The surface this nanobody covers on nuclear protein SET from Burkholderiales spans strands, part of a helix and several loops, mixing aromatic and acidic side chains.

Target sequence: MRRIAVRHSPIHGRGVFAAVTISAGDPILEYKGEIISAKEAQRRYERSAAEDGHTFFFGLDDGRMIDGARGGNSARWINHSCAPNCEAEQEGDRVFIRATRRIEEGAEVFIDYALDVEGRRTAALKRLYACRCGARRCRGTMLDARR

Starting nanobody: QVQLVETGGGLVQPGGSLRLSCTASGFTFSDYRMRWVRQAPGKGLEWLSGISGRRRRATYADSVKGRFTISRDNAKNTLYLQMNSLQPDDTAVYFCAATYRMGFVLPGYEDRNAYWGQGTQVTVSS

Predicted starting complex, target first:
Amino acid sequence: MRRIAVRHSPIHGRGVFAAVTISAGDPILEYKGEIISAKEAQRRYERSAAEDGHTFFFGLDDGRMIDGARGGNSARWINHSCAPNCEAEQEGDRVFIRATRRIEEGAEVFIDYALDVEGRRTAALKRLYACRCGARRCRGTMLDARR
Amino acid sequence: QVQLVETGGGLVQPGGSLRLSCTASGFTFSDYRMRWVRQAPGKGLEWLSGISGRRRRATYADSVKGRFTISRDNAKNTLYLQMNSLQPDDTAVYFCAATYRMGFVLPGYEDRNAYWGQGTQVTVSS
Repeated sequence: MRRIAVRHSPIHGRGVFAAVTISAGDPILEYKGEIISAKEAQRRYERSAAEDGHTFFFGLDDGRMIDGARGGNSARWINHSCAPNCEAEQEGDRVFIRATRRIEEGAEVFIDYALDVEGRRTAALKRLYACRCGARRCRGTMLDARR
Repeated sequence: QVQLVETGGGLVQPGGSLRLSCTASGFTFSDYRMRWVRQAPGKGLEWLSGISGRRRRATYADSVKGRFTISRDNAKNTLYLQMNSLQPDDTAVYFCAATYRMGFVLPGYEDRNAYWGQGTQVTVSS
């Protein structure tokens, strides 16, 4: 059953859009990819660091990560919003994207990336991961705001 | 200020049971994914179980699946670990940890926004 489509996003690059109206609480799709160690993720990140691709890894509870660039699906195109309509949940070794509110057919799907970085969130770091999602209460950054 | 305080550890005979508690303060408990991790003598940290904030979806390491049950009471800001069929190799300091939500991470970073408790000792011995 196809519940989403990948299209050009007015916010950034490609995006994931609802192909049908999705109810709050409904699972949308799995975040698929290769499960790798943190060490392997660091190695891959260093190889791709010069590109404008924003390949982030999805963190699992036990410290491993999912690399959506290897064997992944449309979930890798889900964009960030400070007022998201979805969240991710881990079930076993798998991660599922689930609606937190009703998503009308044609609306873009978003999660809050809440990127975790070392140390204080300086002004320079916030600019590096700036957010222009357009939400009324946008943080201006994809970084986790709690520090 | 953030605090996580584990209780319920102690000495138990092989085959016995214990229930650990972790009481949280200083943050919105229901927004956080909670985890149990242990450290046996001379060993590194071993992740045991996690549970999501509002939906309370649980995950388990294979080493404890079927014996341990994670749960939470969001009204009491308390996380639990029911441990059954305990064996001597379950002897460890048990820690709870809180992580804001699941999401993307930059490689090479540990979960730097995690809050940790001070731990509670569990000893399984005849």

All structures and binding effects here come from prediction, not experiment. Residues are numbered sequentially along each chain, without an antibody scheme. Mutations are always in the binder, and each trial modifies the reference, the best design so far.

## Trial 1

What follows from tyrosine in place of Thr59 and Asn113, and leucine in place of Gly103?

Result: The variant scores far below the reference. It has no reliable pose, though added bulk may disrupt the original residues' hydrogen bonds to target Asp61, Asp116 and Gly59.

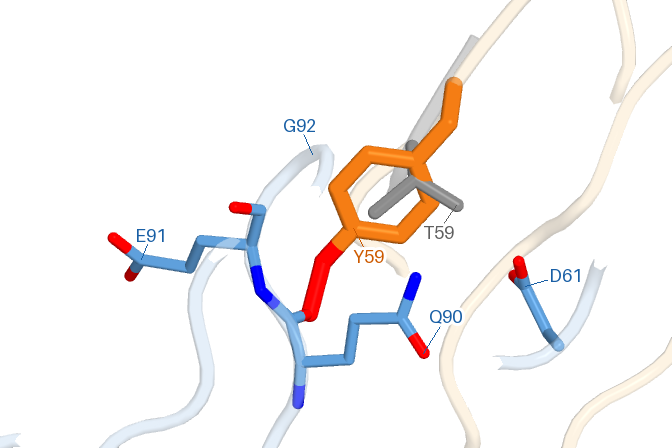
Tyrosine (orange) in place of Thr59 (gray), with target Asp61, Gln90 and Glu91 (blue). Here and below, any dashes link polar atoms that lie close in one sampled model; some don't hold up in repeat predictions, and the text doesn't count them.

## Trial 2

How does the binder fare with aspartate in place of Phe104 and glutamine in place of Tyr115?

Result: It is predicted to bind much more weakly. Its placement is uncertain, but a charge probably suits Phe104's nonpolar surroundings poorly: target Tyr31, Phe56, Phe58, Ile111 and Tyr113.

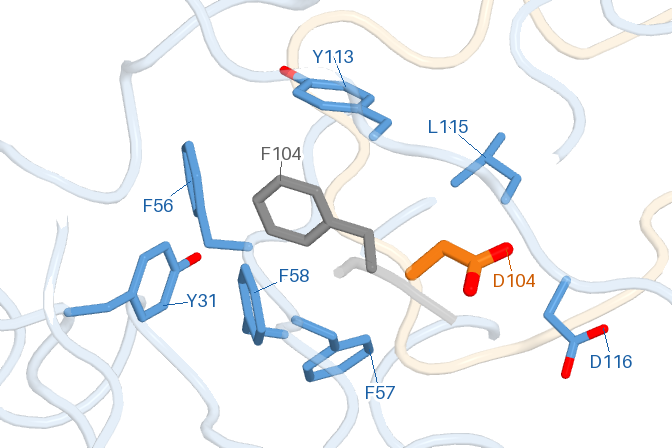
Aspartate in place of Phe104, amid target Tyr31, Phe58 and Tyr113.

## Trial 3

What about lysine in place of Tyr109 and Asn113, with tyrosine in place of Arg112?

Result: These mutations are predicted to be very harmful. No dependable complex emerges; losing Arg112's salt bridge to target Glu118 may contribute.

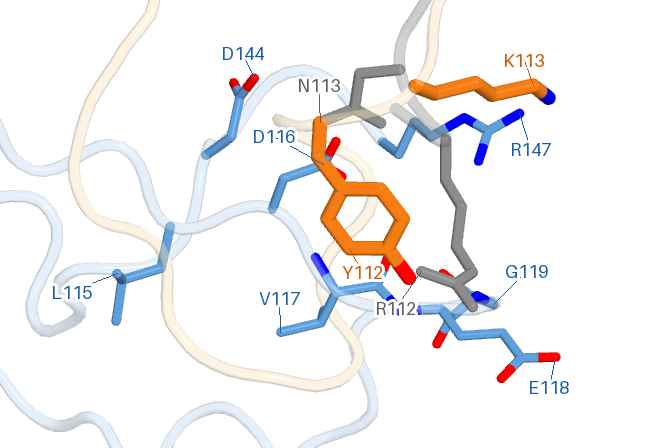
Tyrosine and lysine in place of Arg112 and Asn113, overlaid on the reference pose near target Asp116 and Glu118.

## Trial 4

What comes of glutamine in place of Tyr32 and phenylalanine in place of Pro107?

Result: The pair scores far below the reference. The new contacts are unclear, but Pro107 nestles against target Ala41, Tyr45 and Phe57, where a larger ring may not fit.

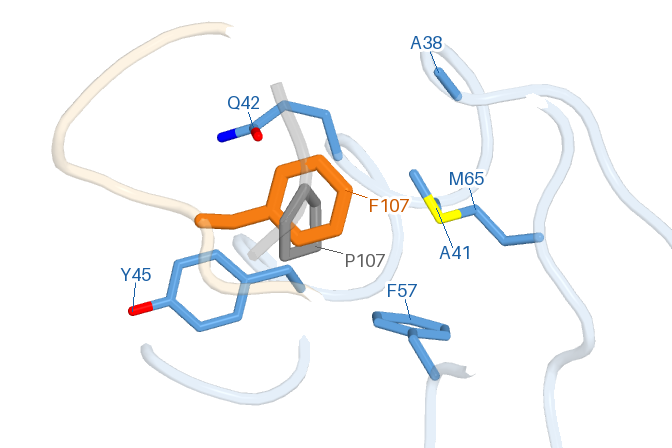
Phenylalanine in place of Pro107, beside target Ala41, Tyr45 and Phe57.

## Trial 5

How do tyrosine in place of Gly50 and proline in place of Tyr100 affect binding?

Result: The variant is predicted to bind far more weakly. Its pose is unresolved. Tyrosine may crowd target Asp61, while proline removes a ring that rested on target Asp144 and Arg146.

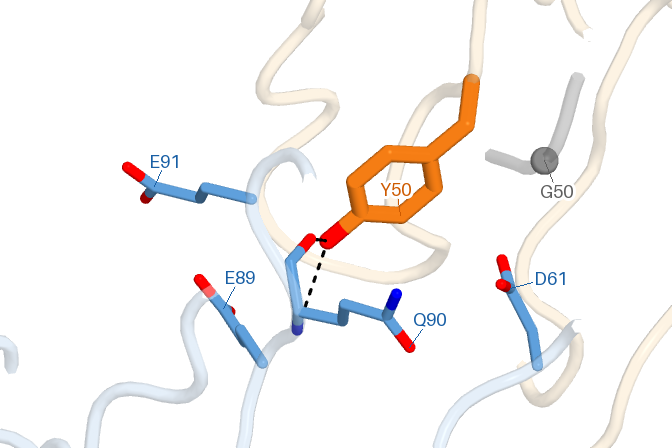
Tyrosine in place of Gly50, near target Asp61 and Gln90.

## Trial 6

What happens with methionine in place of Thr59, tyrosine in place of Leu106 and histidine in place of Asn113?

Result: The combination is predicted to be very harmful. The binder cannot be reliably placed. Methionine lacks the hydroxyl that bonded to target Asp61, and tyrosine may overfill Leu106's space beside target Phe56, Val117 and Tyr129.

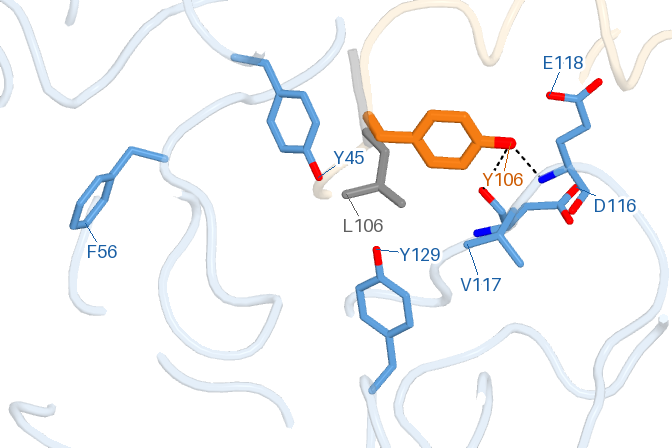
Tyrosine in place of Leu106, near target Phe56, Val117 and Tyr129.

## Trial 7

What of threonine in place of Arg101, valine in place of Tyr109 and arginine in place of Asp111?

Result: This design scores below the reference. It removes a possible repulsion from target Asp116 but also Arg101's salt bridge to target Asp112. Without a trustworthy pose, the cause stays open.

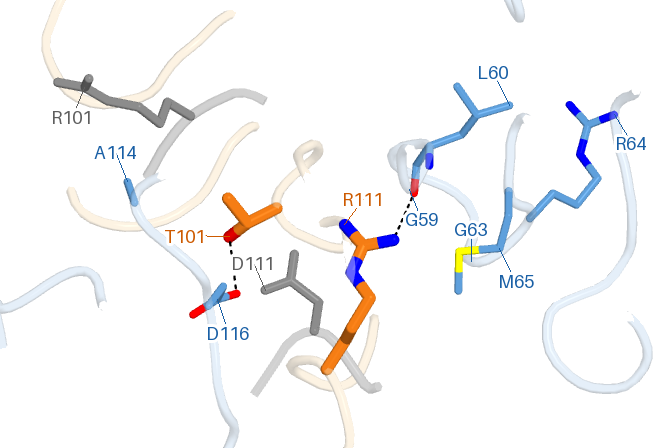
Arginine and threonine in place of Asp111 and Arg101, with target Ala114 and Asp116.

## Trial 8

How do aspartate in place of Arg35, glycine in place of Phe104 and proline in place of Gly108 fare?

Result: Together they are predicted to be very harmful. The geometry is uncertain, but aspartate may repel target Asp61, glycine may leave the aromatic pocket empty, and proline may disturb a backbone hydrogen bond to target Gln42.

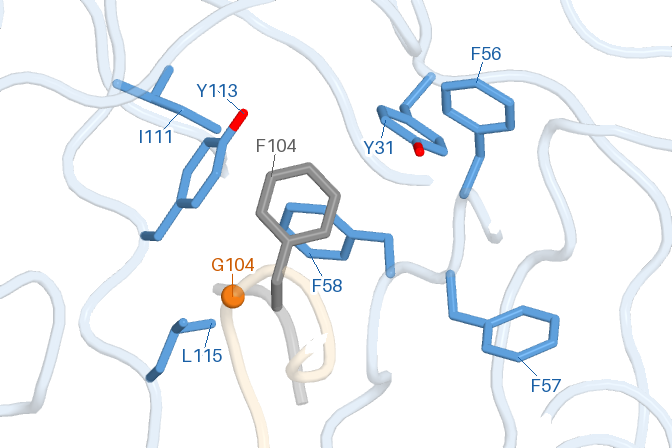
Glycine in place of Phe104, amid target Phe56, Phe58 and Tyr113.

## Trial 9

What follows from isoleucine in place of Arg57 and serine in place of Tyr109?

Result: The variant is predicted to bind more tightly and becomes the reference. Ile57 lies against target Glu91 rather than Glu89, plausibly relieving arginine's repulsion from target Arg98. Ser109 still touches target Val117 and Glu118 and adds a hydrogen bond to the target's Asp116 backbone. Either mutation could be responsible.

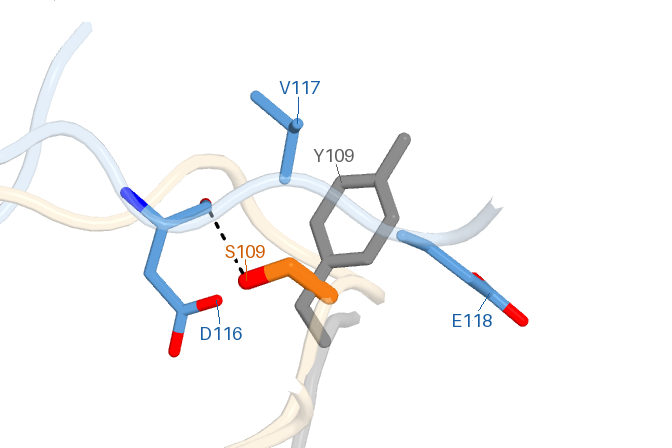
Serine in place of Tyr109, beside target Asp116, Val117 and Glu118.

## Trial 10

What about proline in place of Phe104 and Glu110, with valine in place of Leu106?

Result: The set is predicted to be helpful and is carried forward. Pro104 retains target Phe58 and Tyr113 as neighbours, Val106 meets target Tyr45 and Val117, and Pro110 takes over packing against target Glu118 from Ser109. Positions 104 and 106 lose backbone hydrogen bonds, so contacts alone do not explain the gain; the prolines may stiffen CDR3.

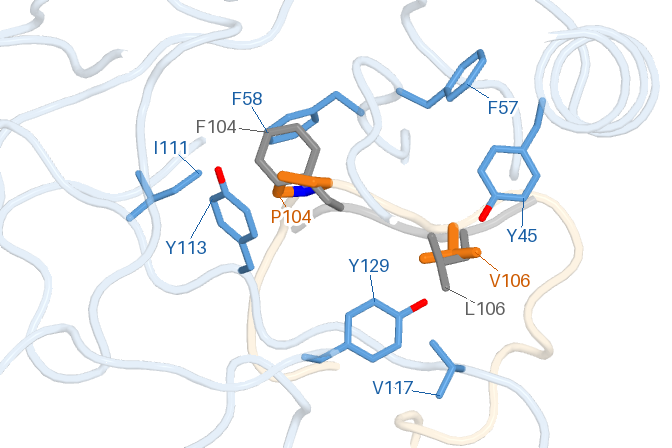
Proline and valine in place of Phe104 and Leu106, with target Tyr45, Phe58 and Tyr113.

## Trial 11

What comes of serine in place of Met102, phenylalanine in place of Pro104 and leucine in place of Val106?

Result: The design scores below the reference. Both restored residues regain broad packing, but Ser102 loses methionine's contacts with target Glu89 and Gln90. That loss, or a looser loop, may outweigh the recovery.

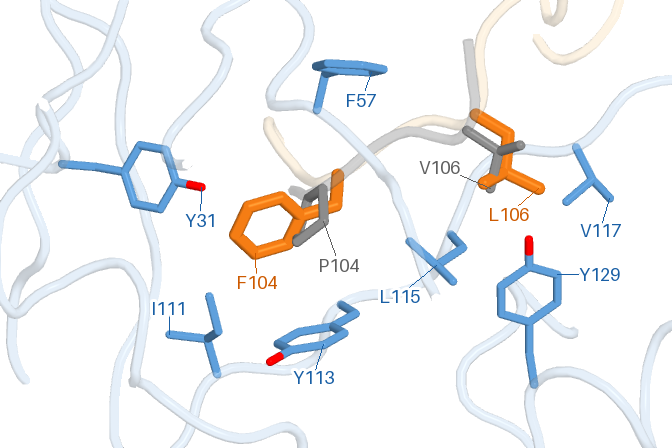
Phenylalanine and leucine in place of Pro104 and Val106, with target Tyr31, Tyr113 and Tyr129.

## Trial 12

How does the binder respond to histidine in place of Arg33 and Ser109, and aspartate in place of Asn113?

Result: The mutations are predicted to be harmless but no better, so the reference stays. His33 hydrogen-bonds to target Asp61 while binder Arg35 takes over the salt bridge, perhaps compensating. His109 trades a hydrogen bond for packing against target Val117, and position 113 releases target Asp144.

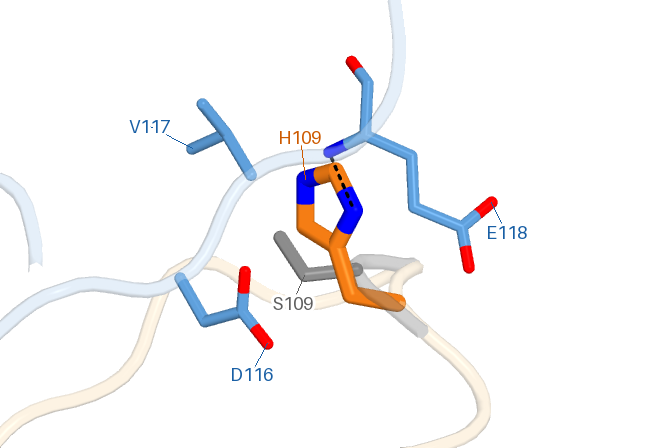
Histidine in place of Ser109, beside target Asp116 and Val117.

## Trial 13

What of phenylalanine in place of Tyr32 and Arg112, with lysine in place of Tyr100?

Result: This variant is predicted to bind much more weakly. No convincing arrangement appears; losing Tyr100's packing and hydrogen bond with target Arg146 is one possible cause.

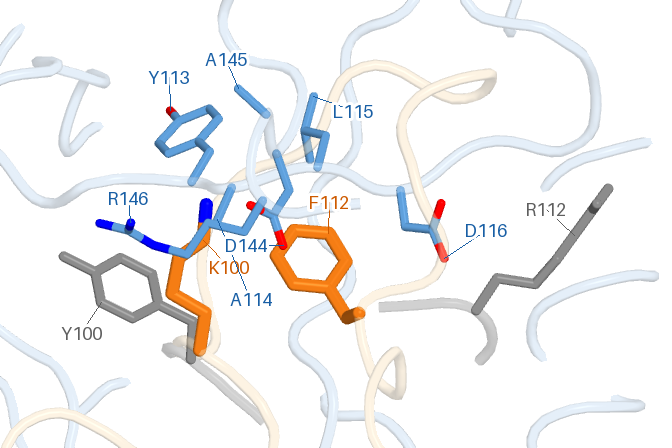
Phenylalanine and lysine in place of Arg112 and Tyr100, overlaid on the reference pose near target Asp116 and Arg146.

## Trial 14

What happens with tyrosine in place of Gly103 and isoleucine in place of Asn113?

Result: The pair scores far below the reference. Hydrogen bonds to target Gly59 and Asp144 disappear, as does binder Arg101's salt bridge to target Asp112. Tyr103 only grazes the surface, suggesting that its bulk displaces the loop.

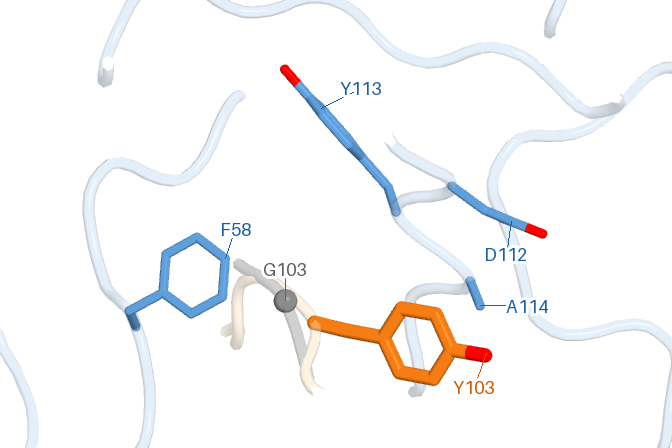
Tyrosine in place of Gly103, near target Phe58, Asp112 and Tyr113.

## Trial 15

How about phenylalanine in place of Met102 and Gly103, with histidine in place of Pro110?

Result: These mutations are predicted to be very harmful. Phe103 reaches the aromatic pocket, but the backbone bond to target Gly59, the salt bridge to target Asp112 and packing at binder positions 102 and 110 are lost. Filling the pocket apparently cannot compensate.

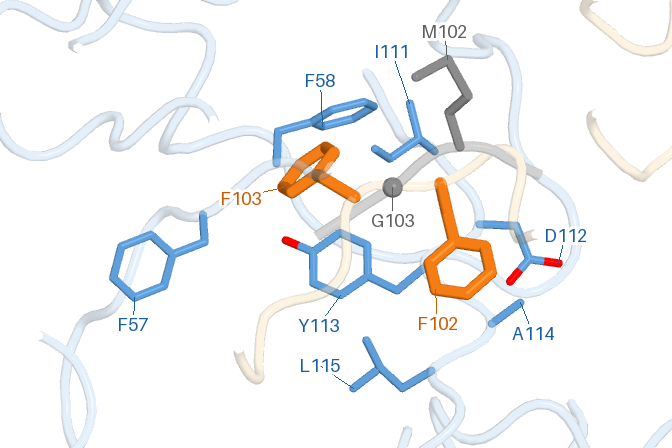
Phenylalanine in place of Met102 and Gly103, near target Phe58, Ile111 and Tyr113.

## Trial 16

What follows from lysine in place of Arg33, aspartate in place of Arg35 and glutamate in place of Tyr100?

Result: The binder is predicted to bind far more weakly. Its position is indeterminate, but removing both arginines beside target Asp61 and adding an acid there probably spoils the charge match.

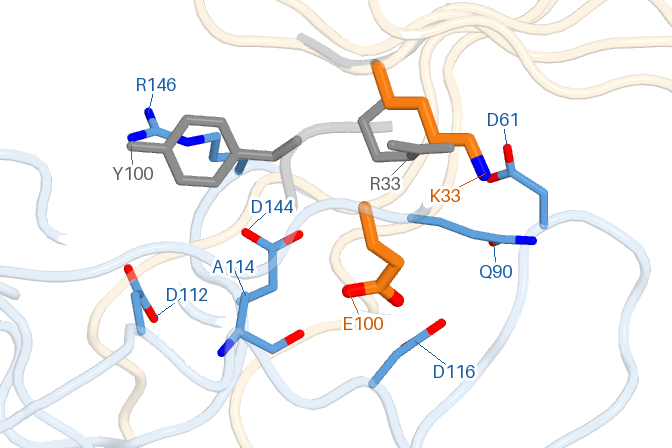
Glutamate and lysine in place of Tyr100 and Arg33, overlaid on the reference pose near target Asp61 and Arg146.

## Trial 17

What comes of lysine in place of Thr99 and Arg101, with leucine in place of Met102?

Result: The design scores above the reference and replaces it. Lys99 makes no lasting contact, while Lys101 and Leu102 merely brush the target, giving up a salt bridge and packing. The benefit may be indirect: binder Arg35 and Arg112 gain salt bridges to target Asp61 and Asp116, although binder Ser52 loses target Glu89.

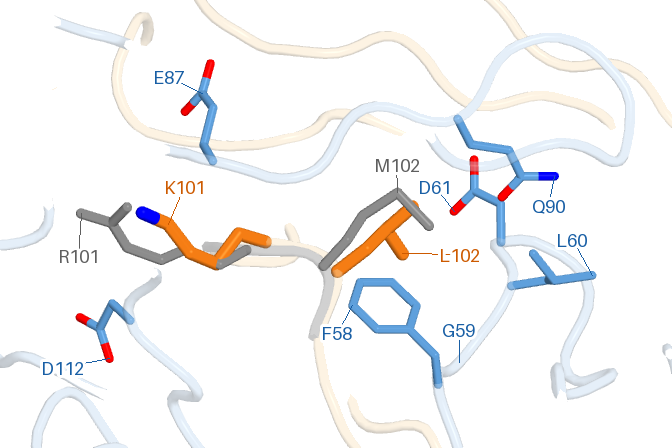
Leucine and lysine in place of Met102 and Arg101, near target Phe58, Gln90 and Asp112.

## What the target wants

The best design combines trials 9, 10 and 17 and is predicted to bind far more tightly than the start.

Final sequence: QVQLVETGGGLVQPGGSLRLSCTASGFTFSDYRMRWVRQAPGKGLEWLSGISGRRRIATYADSVKGRFTISRDNAKNTLYLQMNSLQPDDTAVYFCAAKYKLGPVVPGSPDRNAYWGQGTQVTVSS

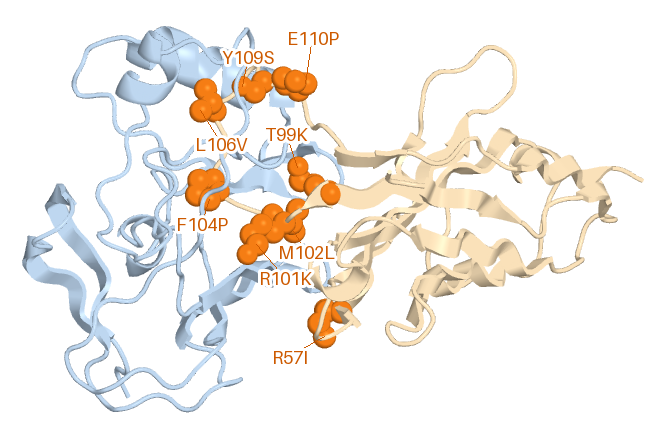
The final complex, with the target pale blue, the binder pale orange and mutated side chains as orange spheres.

The predictions favor pairing the target's acids with binder arginines: Arg33 and Arg35 with Asp61, Arg55 with Glu89, and Arg112 with Asp116. Binder Thr59 and Tyr100 add hydrogen bonds to target Asp61 and Arg146. In CDR3, Gly103 and Val105 pair with the target's backbone, while compact, nonpolar Pro104, Val106 and Pro107 cover its aromatic patch. Uncharged Ile57, hydrogen-bonding Ser109 and rigid Pro110 complete the favored set.

The predictions disfavor bulk at binder positions 103 and 107, aspartate or glycine at 104, an acid at 35, and loss of the ring at 100. Because every trial combines mutations, these single-position preferences remain inferences.